# Design review: an antibody Fv against a yeast BolA-like protein

A leucine sits among the lysines, arginine and polar side chains of this site, a hydrophobic spot on a largely basic stretch of helix and loop. The target is a BolA-like protein from Saccharomycetaceae, and the binder is an antibody Fv. All structures and binding effects here are computed rather than measured, and may be mistaken.

Target sequence: MPSEQSIEQKIKSELPQVYNVIVTDISAGCGQSFDVVVVSNEFESKNKLQRSRLINKILKEDIAQIHAFSCKCYTEAEWSKIVI

Starting Fv: VH: EVQLVQSGAEVKKPGESLKISCKGSGYTFTDSLIGWVRQMPGKGLEWMGDINPEFNVKTYSEKFKVQVTISADKSISTAYLQWSSLKASDTAMYYCARFDIDDGKNPTGAYDYWGQGTLVTVSS VL: DIVMTQTPLSLSVTPGQPASISCRSSQSLQLSKGINFLHWYLQKPGQSPQLLIYKASNRFSGVPDRFSGSGSGTDFTLKISRVEAEDVGVYYCSQTVDLPITFGQGTKVEIK

Predicted complex (target, then binder):
């Protein structure tokens, strides 16, 4: 079953230059629903659909096991403009 | 060579269900997204949502996400758009289009090939 | 939502003369590497839309070189150097930088 830690580590393993990964179980710890934030400059040439596809490829097995998944993907520059 | 072929025109009554199809050929179906675009009579283009058929991941416009269901069957290279209960206001032309999202070099990042459209008419 | 505003909404052109269509977005369509996710489509009468220009200035396969796109950020232009009868239809700009994907209102081009 996917967890915050297992999802985070899989993203970091596949994107070793990632700046930040924040994974939140929004199903009260039941492992059924996750919000993910990924910050990486690999997104600099990618639109939101392309960024999402990259993360979906990394997490395909995890997405198949859960009820809900969302990802917000930022470059470092985009992230620096976001407070909180 | 790339083709998206949609199911034929539909004439329906309010409250009926409907599922229309979009079959892709001439490319690897799972390498691209399929998007659905509505065009109401005499109006412009409205994005409804996309599906990534490789992972069955859907993205909906907020306007449409409770009104329609997007799905795909990658074994037959086909995407679907469906309503559980049609309204007269659903009368429109519906296009599917391939979003060029390929991870290779120089994707367009756009809807490069479009289906011929499926006219849906909902009237009493 | 990123609002896409086209001007003019209608254009009547003498065959062989140039045409120019403007598209303005409510937010920048440019990513950090200078890539503008702004695209142009033509919908000929009775047909589905077809891609003309992607990423502001790149002609799609099979599109004649009389079509050109330019601009960056929030202001973009489609130009047709010599309008032909086959160019009639409705032109749409569209952005794919952010969701929801949005289109301009369309510019109807007619031959006078």
């Amino acid at each position: 079953m996917p967890s915050e830690q297992s999802i985070e580590q899989k993203i970091k393993s596949e994107l070793p230059q990632v700046y930040n990964v924040i994974v939140t179980d929004i199903s009260a710890g039941c492992g059924q629903s996750f919000d993910v934030v990924v910050v990486s400059n690999e997104f600099e040439s990618k639109n939101k659909l392309q960024r999402s596809r990259l993360i979906n490829k990394i997490l395909k097995e995890d997405i198949a096991q859960i009820h809900a998944f969302s990802c917000k993907c930022y470059t470092e520059a985009e992230w620096s403009k976001i407070v909180i | 060579e790339v083709q998206l072929v949609q199911s034929g025109a539909e004439v329906k009554k309010p409250g009926e269900s409907l599922k229309i199809s979009c079959k892709g050929s001439g490319y690897t179906f799972t390498d691209s997204l399929i998007g659905w675009v509505r065009q109401m009579p005499g109006k412009g283009l409205e994005w409804m949502g996309d599906i990534n058929p490789e992972f069955n991941v859907k993205t909906y416009s907020e306007k449409f996400k409770v009104q329609v269901t997007i799905s795909a069957d990658k074994s037959i290279s086909t995407a679907y758009l469906q309503w559980s209960s049609l309204k007269a206001s659903d009368t429109a032309m519906y296009y599917c289009a391939r979003f060029d999202i390929d991870d290779g070099k120089n994707p367009t990042g756009a809807y490069d090939y479009w289906g011929q459209g499926t006219l849906v008419t909902v009237s009493s | 939502d990123i609002v896409m505003t086209q001007t003019p909404l209608s254009l009547s052109v003498t065959p062989g003369q140039p045409a120019s269509i403007s598209c303005r977005s409510s937010q920048s369509l440019q990513l950090s590497k200078g890539i503008n996710f702004l695209h142009w489509y033509l919908q000929k009468p009775g047909q589905s839309p077809q891609l003309l220009i992607y990423k502001a200035s790149n002609r799609f396969s099979g599109v004649p070189d009389r079509f050109s796109g330019s601009g960056s950020g929030t202001d973009f232009t489609l130009k047709i150097s010599r309008v032909e009868a086959e160019d009639v239809g409705v032109y749409y700009c569209s952005q794919t930088v952010d969701l929801p994907i949005t289109f301009g209102q369309g510019t109807k081009v007619e031959i006078k």

Numbering is sequential along each chain, and binder residues are marked heavy or light. At the start, heavy L33, F99 and I101 and light L99 surround that leucine, target L49. Heavy N52 and the backbone of heavy T30 hydrogen-bond to target R53, while the light chain covers target E44 through K48. Each variant is built on and compared with the template, the best design so far.

## Heavy D31A

Heavy D31, in CDR-H1, only grazes target R53. For D31A, the predicted binding verdict is neutral, and the template stays. Alanine makes the same marginal contact, which suggests that the carboxylate contributes little despite the nearby arginine.

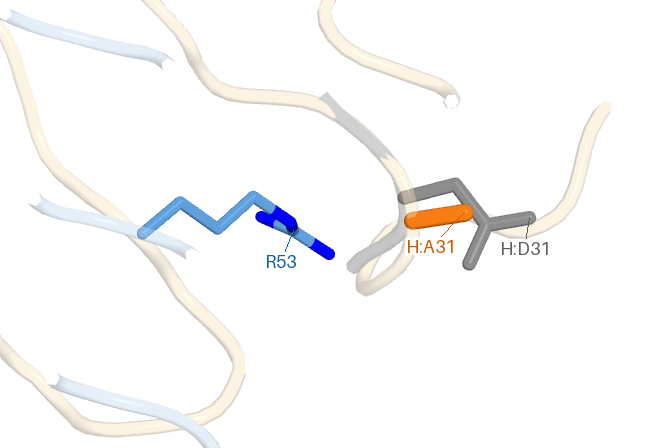
Heavy D31A beside target R53, with the old side chain in gray, the new one in orange and the target in blue. Throughout, dashed lines are the polar contacts of just the one model drawn; the text counts only contacts that most of the models share.

## Heavy E54Y

Heavy E54, in CDR-H2, also lies at the edge of target R53. Under E54Y, the interface is expected to weaken, so glutamate is kept. The variant has no reliable pose from which to read contacts. Giving up a negative charge beside a basic surface is one possible cost.

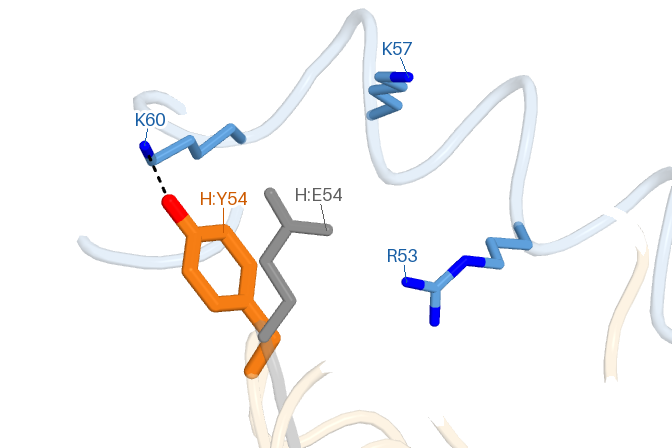
Heavy E54Y with target R53, K57 and K60.

## Heavy S32M/light V97Q

Heavy S32, in CDR-H1, brushes target R53, and light V97, in CDR-L3, brushes target N47 and K48. The predicted affinity with S32M/V97Q exceeds that of the template, and both substitutions are carried forward.

Light Q97 forms a backbone-to-backbone hydrogen bond with target K48. Heavy M32 has no persistent target contact, and heavy T30 loses its bond to target R53. Glutamine may help the light loop settle against the target, but neither substitution is tested alone, so the credit cannot be assigned.

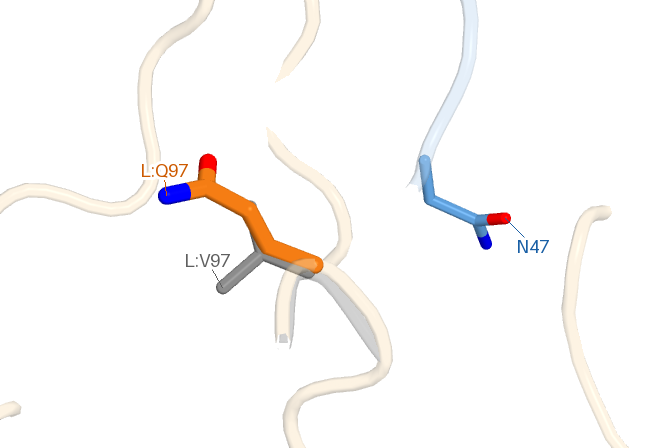
Light V97Q with target N47.

## Light I101D

Light I101, in CDR-L3, makes only glancing contact with target L49. The modelled grip of the I101D variant loosens sharply, and it is discarded. No dependable pose emerges. A plausible explanation is that aspartate puts a charge at the rim of the hydrophobic pocket around target L49, where shedding water is costly and the Fv's own packing may suffer.

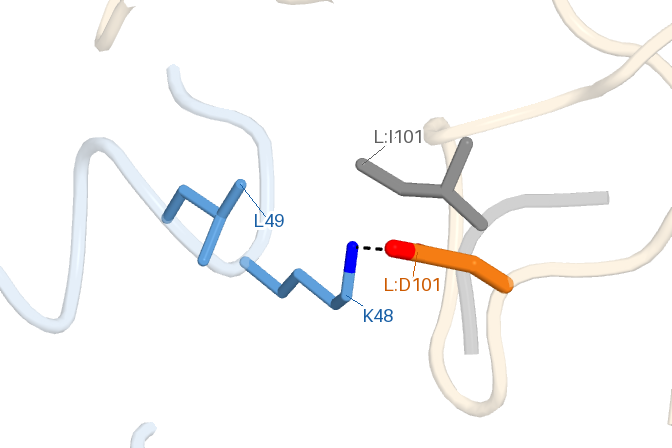
Light I101D with target K48 and L49.

## Heavy N52D

In the current template, heavy N52 of CDR-H2 is only just in contact with target R53. The computed verdict on N52D is favorable, and this variant becomes the template.

Heavy D52 rests against target R53 and forms a salt bridge with it. Heavy F55 also meets the arginine, and a backbone hydrogen bond to it passes from heavy D31 to heavy T30. Aspartate is nearly the same shape as asparagine, so the gain probably comes from a well-placed complementary charge.

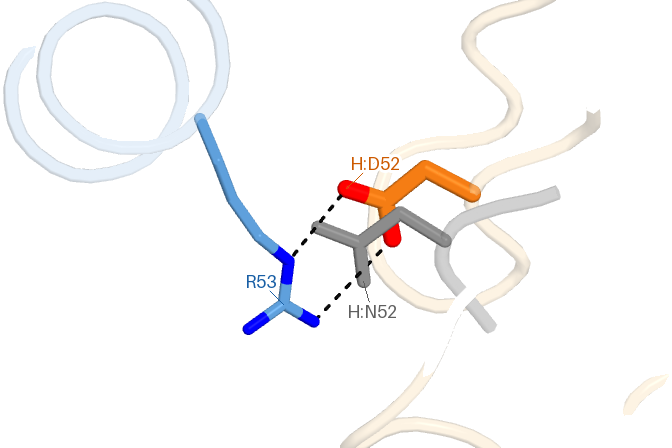
Heavy N52D with target R53.

## Heavy P107S/light K33N

Heavy P107, in CDR-H3, skims target Q50, while light K33, in CDR-L1, lies against target E44 in a salt bridge. Under P107S/K33N, the predicted interface becomes neither stronger nor weaker, and the template is unchanged.

Heavy S107 makes no lasting contact, and light N33 rests on target S45. Heavy D103 trades its salt bridge with target K57 for contact with target Q50. Backbone hydrogen bonds appear from heavy D102 to target Q50 and from heavy D31 to target R53. These gains may offset the lost charge pairs.

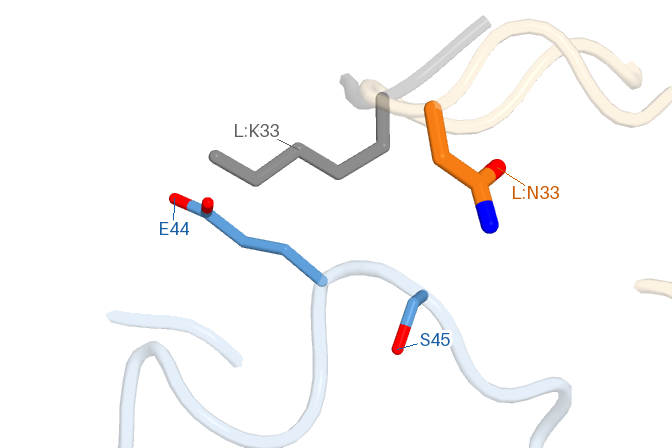
Light K33N with target E44 and S45.

## Heavy T59F

Heavy T59, in CDR-H2, scarcely reaches target L49. The affinity computed for T59F roughly equals that of the template, which keeps threonine. The ring lies against target L49 and S52, but heavy D52 loses its close packing with target R53. Added contact in one place may be paid for in another.

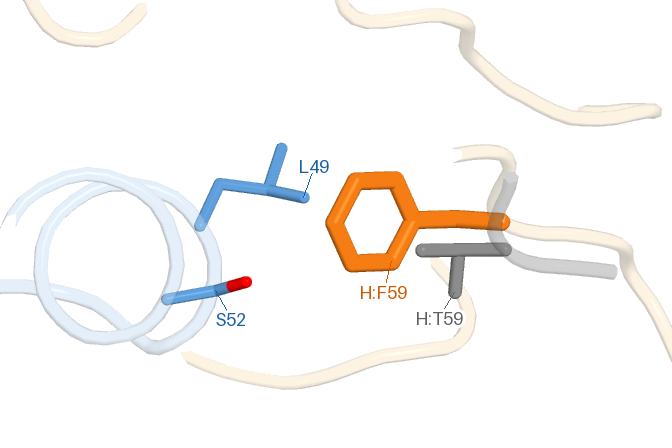
Heavy T59F with target L49 and S52.

## Heavy K105R

Heavy K105, in CDR-H3, has no consistent contact with the target. The predicted grip of the K105R variant neither tightens nor loosens, and lysine stays. Arginine finds no partner either, as might be expected of a charge-preserving substitution outside the contact surface.

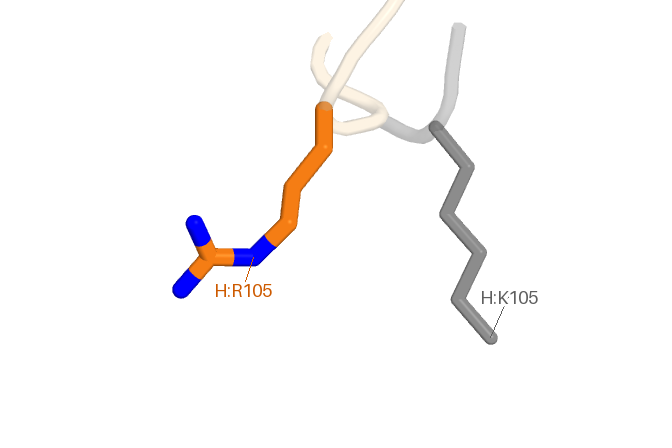
Heavy K105R, with no target residue near enough to be drawn.

## Heavy G109L

Heavy G109, in CDR-H3, lightly touches target N47. For G109L, the predicted binding verdict is favorable, and leucine joins the template.

Heavy L109 lies against target Q50. Light S32 gains hydrogen bonds to the backbone of target E44, and heavy D31 regains its backbone bond to target R53. Some packing is lost, by heavy D52 and F55 against target R53 and by light L31 against target E44. Leucine probably fills space that glycine leaves open, since even a polar glutamine offers methylene groups to cover. It may also steady the loop.

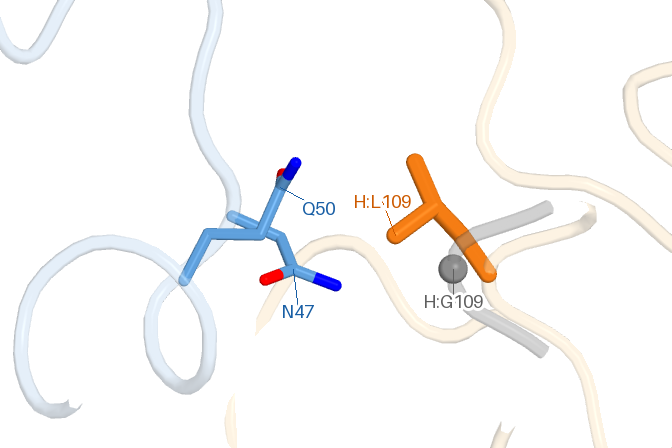
Heavy G109L with target N47 and Q50.

## Heavy F99Y/light S32G

Heavy F99, in CDR-H3, presses on target L49. Light S32, in CDR-L1, sits against target E44 and hydrogen-bonds to the backbone of target E44 and S45. Under F99Y/S32G, the modelled interface is about as strong as before, and neither substitution is adopted.

Heavy Y99 still meets target L49 and adds a hydrogen bond to target N47. Light G32 retains only the backbone-to-backbone bond with target E44, and neighboring contacts rearrange. The hydroxyl gained may compensate for the hydroxyl lost, or both may matter little.

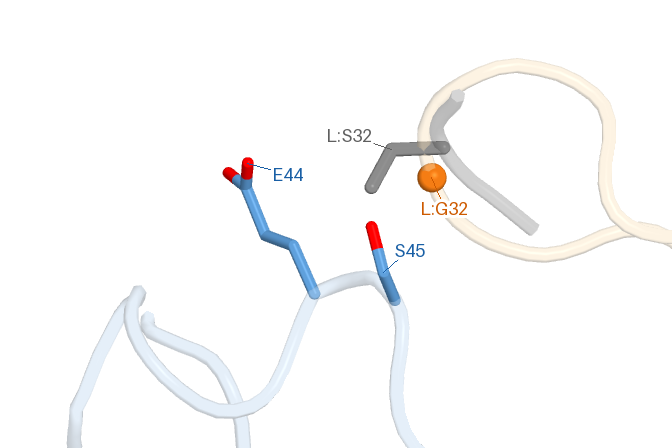
Light S32G with target E44 and S45.

## Heavy D31R

Heavy D31 now hydrogen-bonds to target R53 through its backbone. The expected affinity with D31R is about level with that of the template, so aspartate remains. Arginine preserves the bond. A main-chain contact can survive a reversal of side-chain charge, which likely explains the tolerance.

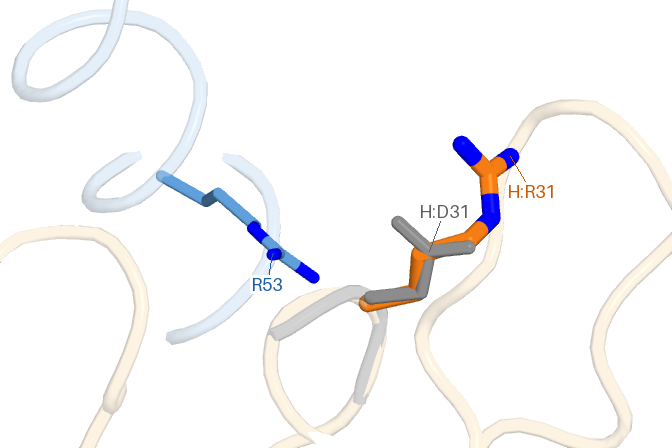
Heavy D31R with target R53.

## Light S32E/Q97F

Light S32 holds the backbone of target E44 and S45, while light Q97 only grazes target N47 and K48 in this template. The grip of the S32E/Q97F variant is predicted to loosen, and the pair is dropped.

Light E32 still touches target E44, but loses the hydrogen bonds and brings like charges together. Light F97 remains as peripheral as the glutamine. Repulsion and lost bonding at light position 32 are the likelier cause, although a cost from phenylalanine cannot be excluded.

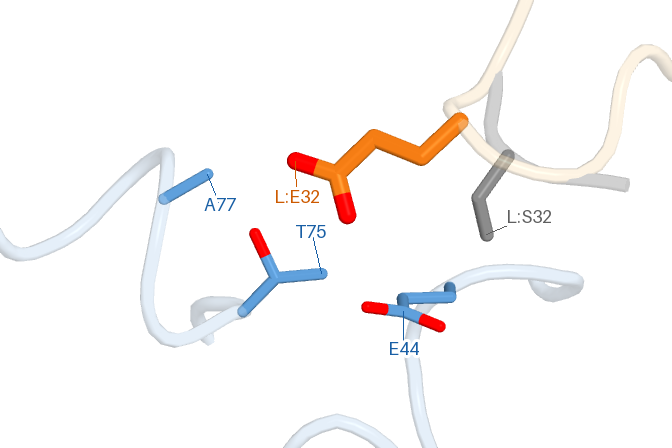
Light S32E with target E44, T75 and A77, the old binder overlaid on the new pose.

## Heavy L33G/E54D

Heavy L33, in CDR-H1, flanks target L49, and heavy E54 now forms a salt bridge with target K60. The computed verdict on L33G/E54D is unfavorable, and the template stands.

Neither new residue keeps a stable target contact, and the pose shifts. Target R53 loses its bonds to heavy T30, D31 and D52 and pairs with heavy D50 instead. The backbone of heavy F55 bonds to target K60, and heavy V57 meets target K57. Glycine removes a wall of the leucine pocket, and aspartate may be too short to reach target K60. Either could contribute to the loss.

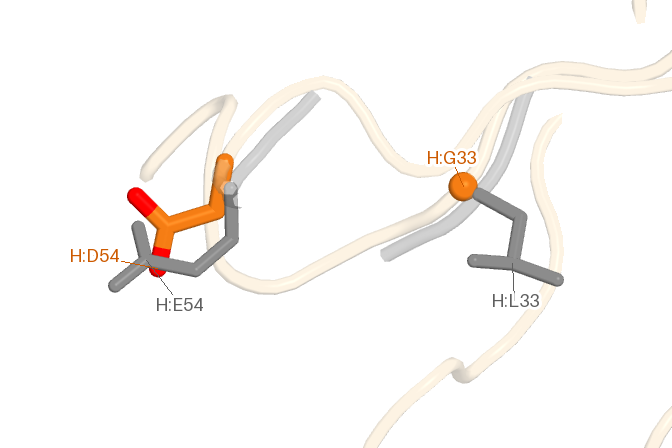
Heavy L33G/E54D, the old binder overlaid on the new pose, with no target residue near enough to be drawn.

## Heavy F99T

The ring of heavy F99 lies against target L49. Under F99T, the predicted interface becomes weaker, so phenylalanine is retained.

Threonine has no sustained target contact. Light S32 loses part of its hold on target E44, and heavy D103 switches from target K57 to K46, while heavy D52 and F55 close in on target R53. Since the tyrosine-containing variant keeps both the leucine contact and its predicted affinity, this position probably needs the reach of a large side chain.

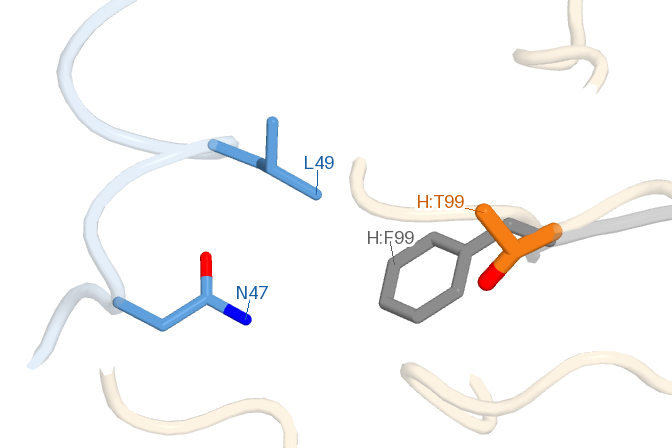
Heavy F99T with target N47 and L49.

## Heavy D31I

Heavy D31 meets target R53 through its backbone hydrogen bond. The modelled affinity with D31I about matches that of the template, which is kept. The bond persists with isoleucine. Together with the alanine and arginine variants, this suggests that the side chain matters little here.

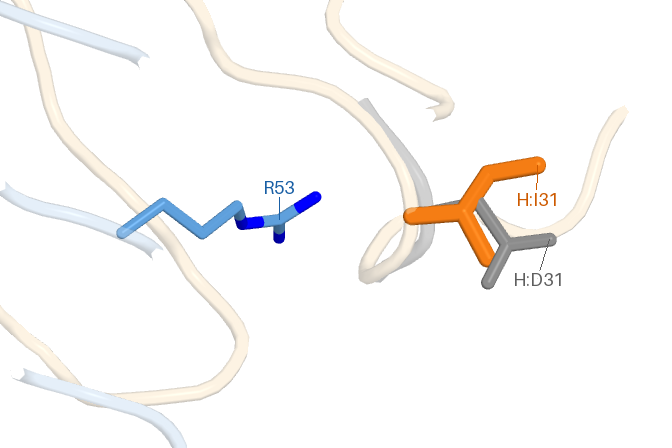
Heavy D31I with target R53.

## Heavy T59R

Heavy T59 sits at the fringe of target L49. The computed grip of the T59R variant loosens, and it is set aside.

Arginine lies along target L49 and hydrogen-bonds to target S52, but light S32 loses bonds to the backbone of target E44 and S45. Phenylalanine is tolerated here on an earlier template, so bulk alone seems an unlikely cause. A positive charge facing a basic site may disturb how the Fv sits.

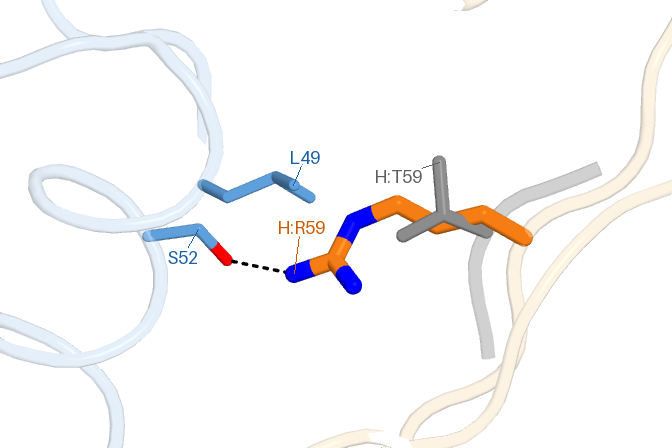
Heavy T59R with target L49 and S52.

## Light T96S

Light T96, in CDR-L3, hydrogen-bonds to target N47 through its backbone. For T96S, the predicted verdict is neutral, and threonine stays. Serine makes the same bond, so the methyl group appears dispensable.

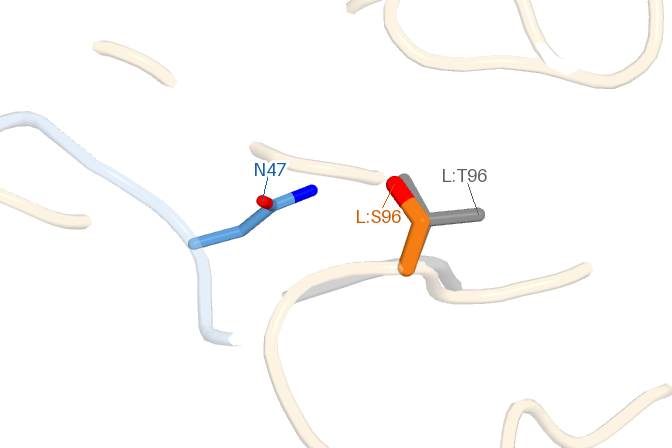
Light T96S with target N47.

## The resulting design

The best design carries heavy S32M/N52D/G109L and light V97Q. It is predicted to bind far better than the starting Fv, and its interface is modelled with confidence.

Final Fv: VH: EVQLVQSGAEVKKPGESLKISCKGSGYTFTDMLIGWVRQMPGKGLEWMGDIDPEFNVKTYSEKFKVQVTISADKSISTAYLQWSSLKASDTAMYYCARFDIDDGKNPTLAYDYWGQGTLVTVSS VL: DIVMTQTPLSLSVTPGQPASISCRSSQSLQLSKGINFLHWYLQKPGQSPQLLIYKASNRFSGVPDRFSGSGSGTDFTLKISRVEAEDVGVYYCSQTQDLPITFGQGTKVEIK

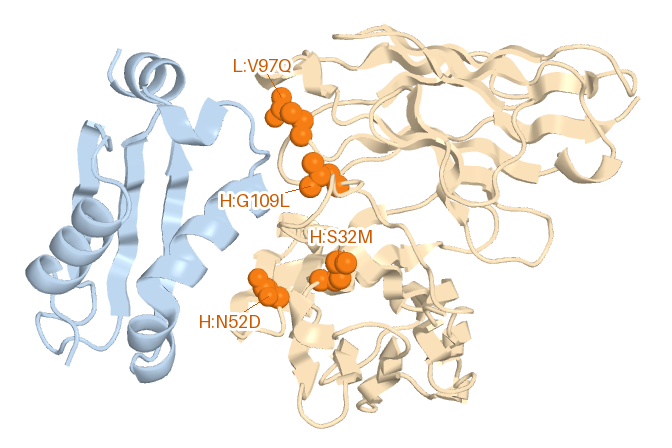
The final complex, with the target in pale blue, the binder in pale orange and the side chains that differ from the start as orange spheres.

## What this target wants from a binder

The predictions favor a hydrophobic enclosure for target L49, built from heavy L33, F99 and I101 and light L99, with an aromatic ring at heavy 99. Beside it, they favor leucine at heavy 109 to cover target Q50.

Along the basic helix, they favor acids placed within reach of a partner. Heavy D52 against target R53 has the clearest support. Heavy E54 pairs with target K60 and heavy D103 with target K57, while heavy F55 lies across target N56, K57 and K60. At the other end of the site, light D98 pairs with target K48, light L31 and F37 cover the target loop, and a small residue at light 32 suits the approach to the backbone of target E44. Heavy 31 and light 96 bond through their backbones and gain nothing from the side chains tried.

The predictions argue against charge beside the leucine pocket, most strongly aspartate at light 101 and also arginine at heavy 59. They also disfavor a small side chain at heavy 99 and tyrosine at heavy 54. Less certainly, because the evidence comes from paired substitutions, they discourage stripping heavy L33, shortening heavy E54 or placing an acid next to target E44. A new contact is worth judging against the whole modelled interface, since a local gain can come with losses elsewhere.